Biochemist: The target is small ribosomal subunit protein bS6 from Rickettsia prowazekii: MSFYESVFIIRQDVSLNDIDKIVDDFTKIIKDNNGTIIKKEYWGLRTLAYKIGNNKKGHYYFLGIDITSNVKEELERKMKLNENIIRFLTIKADSISSEPSPILKNQSTENTPVIDVTINN

The starting binder is a nanobody: EVQLVESGGGLVQAGGSLRLFCAASGFSSGFLLTAWLRQAPGKRREWVAYIQDDGSTNYADSVRDRFTISRDNAKNTVSLQMNSLKPEDTAIYFCAASNVMVTRRGRRSYPLHHWGQGTQVTVSS

A model of the two together, with the target as the first chain:
């Protein structure tokens, strides 16, 4: 099990509801293979550095996950097969930050209230 | 950016029921945990119920068996059904959510980075 950061870009013409369905499919792969979702962030519709097909923009989505390398390969295989995914990158990370990503306008605070859930599995 | 909006608060007689709703405005791909918290006058804010992305629920002892948290994925809403209301349930009720989990020795911690404005619930005797 290792931490990974996965960023994928969805075609600009995909609705927000369909983005949720795509993300659910990917998170299901992770959960079904004993992986853990650490962080989920939608980064918004953003201009691409260059056009990909007819897309000048794309929906950026971030997953912070704790998975095996086999699950990483399966996840990336599914991303390659999904016609709505125009690009993705998954990299190994030492840790997944609990703070909102800097690309979002939300500010982290040290006094953010927390819900603790006992791990009884 | 994601905004949470509560509704359904109001004045109710003791023994009555209310249903609160929390809707995510803007884009939401699902939170890892959504919670209802409340703050009574002069007291600290406390959580009362939460629901995780797998559907697991938990309740504070003071509301267990009287309150039910549920999620409607089609409407992207989380609701709190409050039955057998008591005057001590009078508080401002907040919806809050976390998109991140931190693991600590035997515990999963969910920082509540997304908050609604709150809705007043008043239970008269």
């Amino acid at each position: 099990m290792s931490f990974y950061e996965s960023v994928f870009i969805i075609r600009q013409d995909v609705s927000l509801n369909d983005i949720d369905k795509i993300v659910d499919d990917f998170t299901k792969i992770i959960k079904d293979n004993n992986g853990t979702i650490i962080k989920k962030e939608y980064w918004g519709l953003r201009t691409l550095a260059y056009k990909i097909g007819n897309n000048k923009k794309g929906h950026y989505y971030f997953l912070g996950i704790d998975i095996t390398s086999n699950v990483k390969e399966e996840l990336e295989r599914k991303m390659k097969l999904n016609e709505n995914i125009i690009r993705f990158l998954t990299i190994k990370a030492d840790s997944i930050s609990s703070e909102p990503s800097p690309i979002l306008k939300n500010q982290s605070t040290e006094n953010t209230p927390v819900i603790d859930v006992t791990i009884n599995n | 950016e994601v905004q949470l909006v509560e509704s359904g608060g109001g004045l109710v007689q003791a023994g009555g029921s209310l249903r609160l709703f929390c809707a995510a405005s803007g884009f939401s791909s699902g939170f890892l945990l959504t919670a209802w918290l409340r703050q009574a006058p002069g007291k600290r804010r406390e959580w009362v119920a939460y629901i995780q992305d797998d559907g697991s629920t938990n309740y504070a002892d003071s509301v267990r068996d009287r309150f039910t948290i549920s999620r409607d994925n089609a409407k992207n809403t989380v609701s709190l059904q409050m039955n057998s209301l008591k005057p001590e349930d009078t508080a401002i009720y907040f919806c809050a959510a976390s998109n991140v989990m931190v693991t600590r020795r035997g515990r999963r911690s969910y920082p509540l980075h997304h908050w609604g404005q709150g809705t007043q619930v008043t239970v008269s005797s």

Where do they meet?

Structural biologist: The site includes a helical stretch of the target from Leu16 to Lys31, a strand from Ile37 to Tyr42, and the C-terminal region from Ser98 to Ile119, which ends in another strand. Numbering is sequential along each chain, with no antibody scheme. Every structure and binding effect we discuss is predicted by computation, not measured.

Biochemist: What does R108S do in the binder?

Structural biologist: Arg108 in CDR3 makes a backbone hydrogen bond with target Val117 and lies against Ile119. The mutant ranks lower, so the starting sequence remains the working design. Serine keeps the backbone bond but loses the Ile119 contact, probably because it is too short.

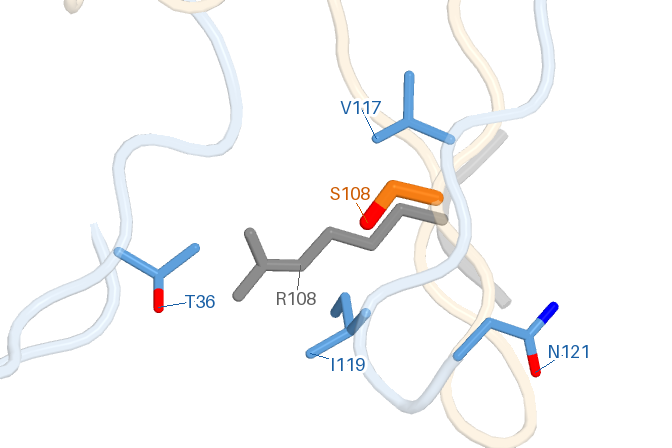
R108S near target Val117 and Ile119, with the old side chain gray, the new one orange and target residues blue. Throughout, dashed lines are the polar contacts of just the one model drawn; the text follows the consensus of the predictions, so the two can differ.

Biochemist: What about V100E?

Structural biologist: Val100 in CDR3 rests against target Lys39 and Ser98. Glutamate is expected to reduce affinity sharply. The mutant cannot be placed reliably, so a penalty for burying its charge is only a guess.

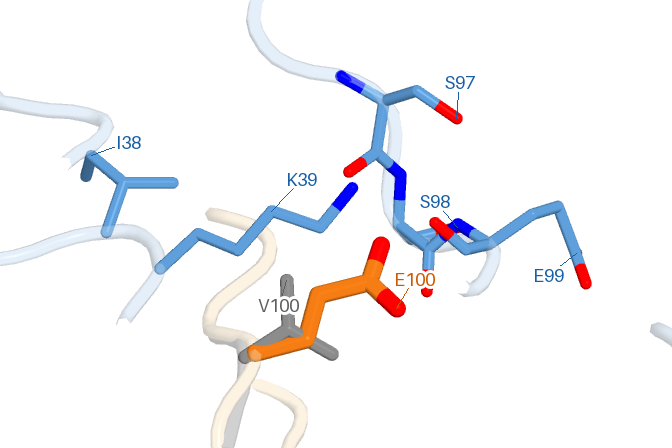
V100E, overlaid on the earlier pose, near target Lys39 and Ser98.

Biochemist: And V102Y, further along that loop?

Structural biologist: Val102 touches target Ser98. The modelled interface improves, and V102Y enters the working design. Tyrosine reaches target Lys39 as well as Ser98, and the binder shifts. Binder Asp53 and Arg71 gain salt bridges to target Lys40 and Asp20, respectively, and binder Asn73 meets target Leu16. Meanwhile, binder Phe27 leaves target Leu16 and Ile19, and binder Ser29 loses its bond to target Lys40. The benefit may come from the ring, the rearrangement or both.

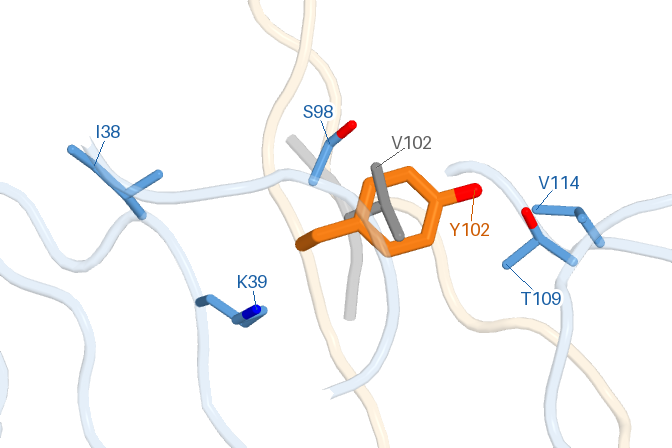
V102Y near target Lys39 and Ser98, with the old binder overlaid on the new pose.

Biochemist: How does M101F fare?

Structural biologist: In the shifted pose, CDR3's Met101 lies against target Lys40 and pairs with its backbone. The calculation strongly disfavors the substitution. Phenylalanine keeps those contacts and adds target Ile37, while binder Asn73 loses a hydrogen bond to target Asp20. That hardly explains so large a drop, though a rigid ring may fit less easily than flexible methionine.

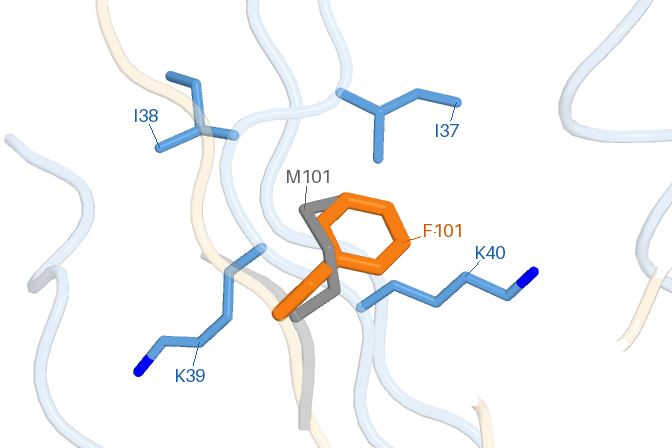
M101F beside target Ile37 and Lys40.

Biochemist: What happens with N99I?

Structural biologist: Asn99 in CDR3 bonds to the backbone of target Tyr42 through both its backbone and its side chain. This mutant ranks far lower. Isoleucine touches target Leu104 instead, and binder Arg71 and Asn73 lose their contacts at target Asp20 and Leu16. The amide probably anchors the loop in a way a hydrocarbon cannot.

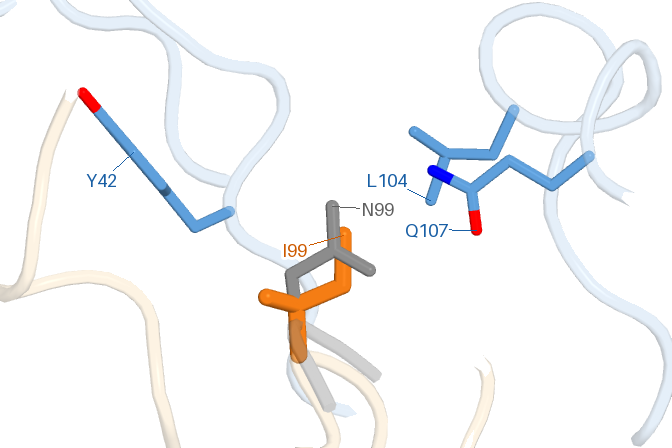
N99I with target Tyr42 and Leu104.

Biochemist: And removing a hydroxyl, with Y50F?

Structural biologist: Tyr50 in CDR2 sits against target Ile115 and Val117. The ranking is essentially unchanged, and tyrosine stays. Phenylalanine keeps both contacts, although binder Gln52 leaves target Val117, so the hydroxyl seems dispensable.

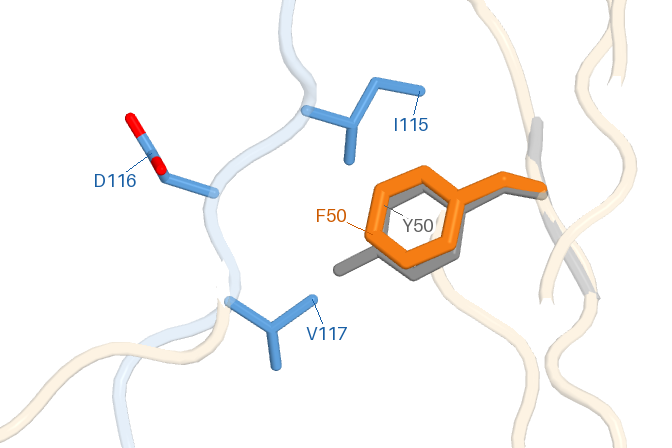
Y50F beside target Ile115 and Val117.

Biochemist: What does H113Q do?

Structural biologist: His113 in CDR3 hydrogen-bonds to the backbone of target Gln107 and Ser108, and touches Gln107 and Thr112. The mutant is expected to be a much weaker binder. No dependable pose emerges, but glutamine may be unable to reproduce the ring's combination of shape and hydrogen bonding.

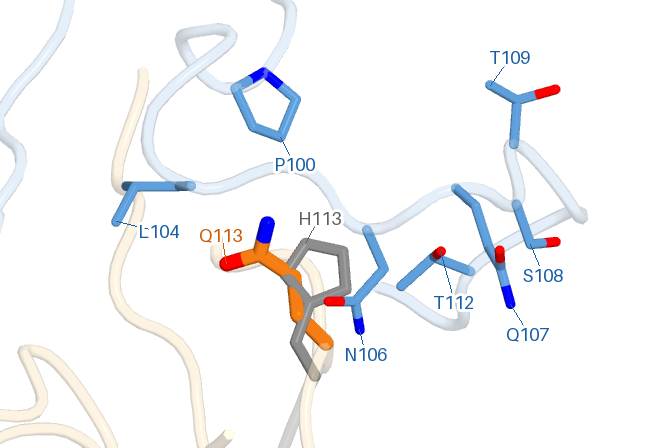
H113Q with target Gln107, Ser108 and Thr112.

Biochemist: How about G106D?

Structural biologist: Gly106 in CDR3 pairs with the backbone of target Ile119. The calculation has no real preference, so glycine remains. Aspartate makes the same bond, which apparently does not depend on having glycine here.

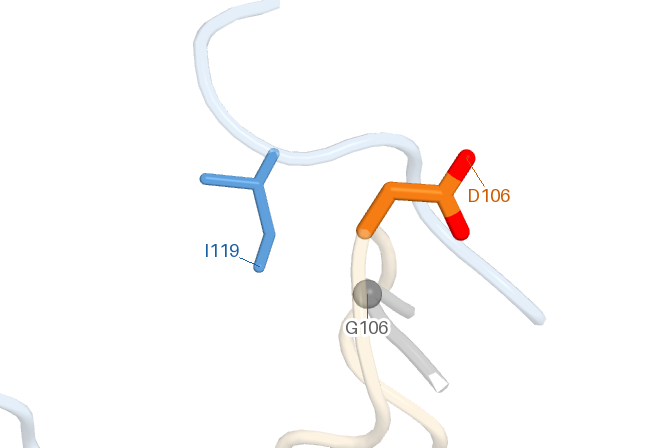
G106D beside target Ile119.

Biochemist: Back at position 108, what about R108Y?

Structural biologist: Arg108 still bonds to target Val117 and touches Ile119, but now also lies near the positive charge of target Lys31. Tyrosine is expected to enhance affinity, and R108Y joins the working design. It preserves the Val117 and Ile119 contacts, though binder His114 loses a bond to target Gln107. It probably relieves charge repulsion while retaining the packing that serine gives up.

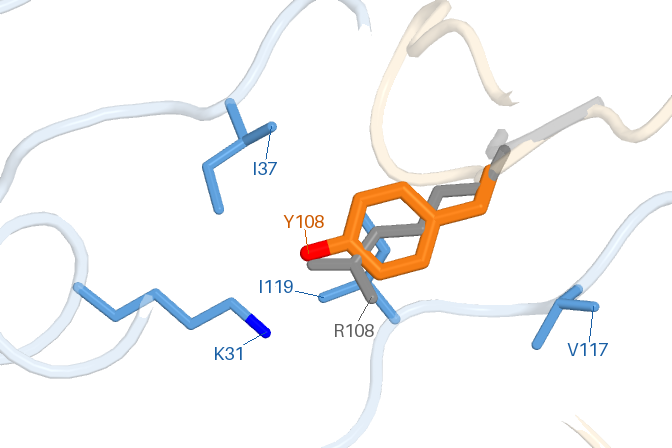
R108Y with target Lys31, Val117 and Ile119.

Biochemist: And Y102D?

Structural biologist: Binder Tyr102 leans on target Lys39 and Ser98. The modelled interface deteriorates badly. Aspartate touches and hydrogen-bonds to Ser98 but loses Lys39, and the binder moves. Its Asp53 switches from target Lys40 to Lys31, and its Asn73 leaves target Leu16 and Asn17. New contacts from binder Ser28 to target Asp20 and binder Leu32 to target Ile37 do not compensate. The ring may therefore support the preferred pose.

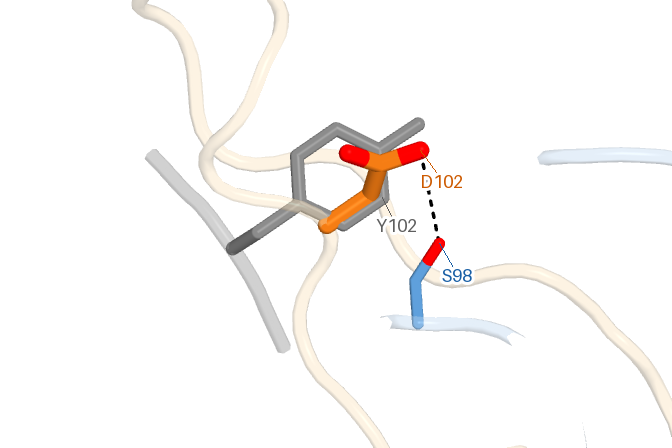
Y102D near target Ser98, with the old binder overlaid on the new pose.

Biochemist: What does Y50I change?

Structural biologist: Binder Tyr50 still contacts target Ile115 and Val117. The mutant ranks about level and is not kept. Isoleucine retains only Ile115, while binder Arg107 gains packing and a salt bridge with target Asp116, and binder Tyr108 bonds to target Lys31. These changes may balance, or the lost contact may matter little.

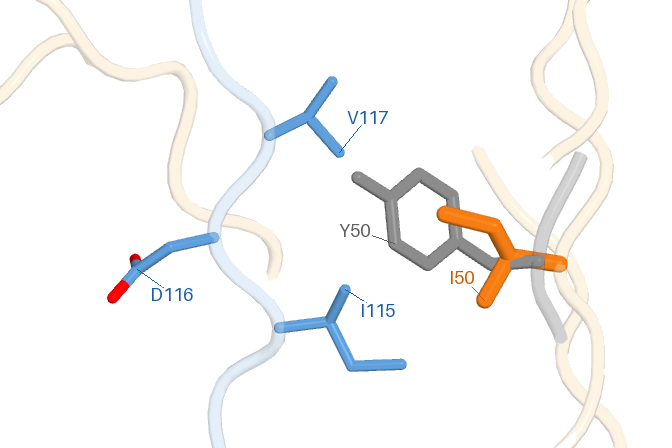
Y50I near target Ile115, Asp116 and Val117.

Biochemist: How does L112Y turn out?

Structural biologist: Leu112 in CDR3 pairs with the backbone of target Pro113 and nestles against Pro113 and Ile115. Tyrosine is heavily disfavored by the calculation. The mutant's placement is uncertain, but the larger ring may not fit this hydrophobic spot.

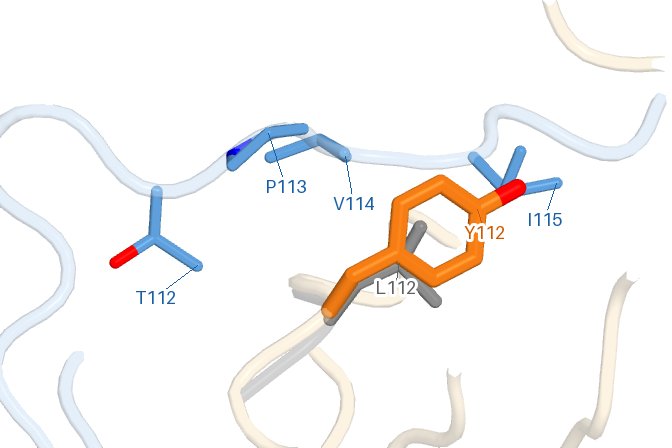
L112Y, overlaid on the earlier pose, near target Pro113 and Ile115.

Biochemist: And the opposite exchange nearby, Y110L?

Structural biologist: Tyr110 in CDR3 pairs with the backbone of target Ile115 and covers Val117. Leucine is expected to reduce affinity greatly. There is no trustworthy pose to inspect, though the broad ring may help hold the target's strand against the loop.

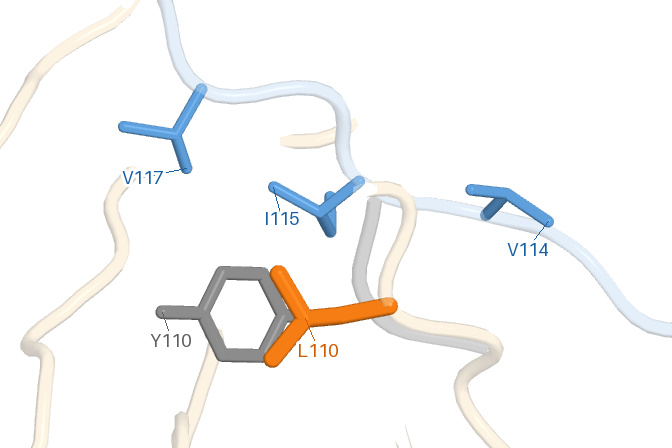
Y110L, overlaid on the earlier pose, near target Ile115 and Val117.

Biochemist: What about R107V?

Structural biologist: Arg107 in CDR3 hydrogen-bonds to target Thr118. Predicted affinity is about the same, so arginine stays. Valine instead touches target Asp116 and Val117, and binder Tyr108 gains a bond to target Lys31. It looks like an even trade.

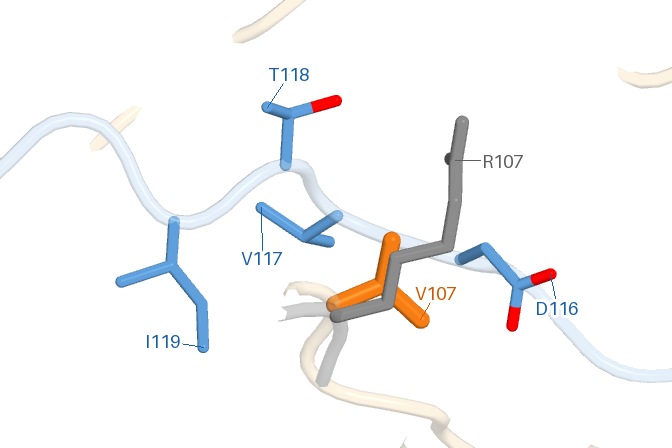
R107V with target Asp116, Val117 and Thr118.

Biochemist: What happens with Y50N?

Structural biologist: This replaces the binder's ring over target Ile115 and Val117 with a small amide. The ranking hardly moves, and tyrosine is retained. Asparagine only grazes those residues, while binder Arg107 picks up contact with target Asp116. Together with phenylalanine and isoleucine, this suggests that packing at position 50 contributes little.

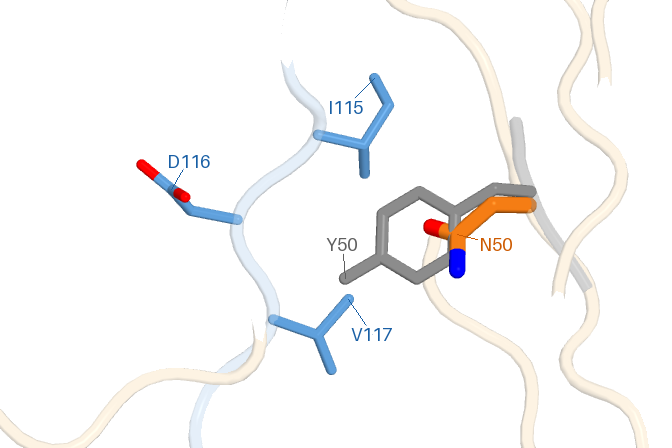
Y50N near target Ile115, Asp116 and Val117.

Biochemist: And G30I?

Structural biologist: Gly30 in CDR1 scarcely reaches target Leu16 and Tyr42. The mutant is expected to be a stronger binder and becomes the working design. Isoleucine settles against target Leu16, Ile19 and Tyr42, probably covering a hydrophobic patch that glycine leaves open.

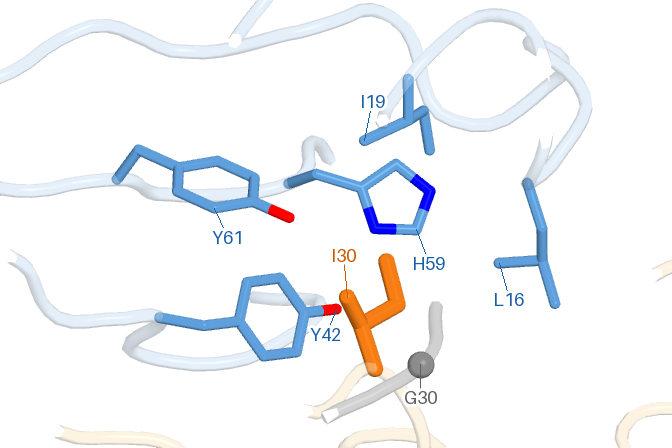
G30I with target Leu16, Ile19 and Tyr42.

Biochemist: Which design ranks highest overall?

Structural biologist: G30I+V102Y+R108Y ranks far higher than the start, and its interface is predicted with confidence. Its sequence is: EVQLVESGGGLVQAGGSLRLFCAASGFSSIFLLTAWLRQAPGKRREWVAYIQDDGSTNYADSVRDRFTISRDNAKNTVSLQMNSLKPEDTAIYFCAASNVMYTRRGRYSYPLHHWGQGTQVTVSS

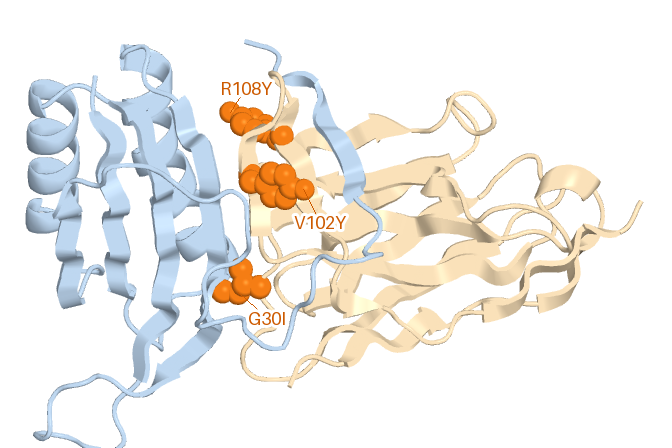
The whole final complex, with the target pale blue, the binder pale orange and the G30I+V102Y+R108Y side chains as orange spheres.

Biochemist: So what does this target want from a binder?

Structural biologist: The predictions favor a CDR3 that pairs with the target's backbone along two stretches. Binder Asn99, Met101 and Thr103 follow target Tyr42, Lys40 and Ile38, while binder Tyr108, Tyr110 and Leu112 follow target Val117, Ile115 and Pro113.

On the binder, they favor an amide at 99, valine at 100, flexible methionine at 101, aromatic rings at 102 and 110, leucine at 112 and histidine at 113, although most of these preferences rest on a single alternative. Position 108 does best with a large, uncharged side chain near target Lys31 and Ile119, and position 30 with a hydrophobic one reaching target Leu16, Ile19 and Tyr42. Binder positions 50, 106 and 107 tolerate the substitutions tried.

The predictions argue against acidic residues at 100 or 102, rings at 101 or 112, smaller side chains at 108 or 110, and replacing the side chains at 99 and 113 that hydrogen-bond to the target's backbone.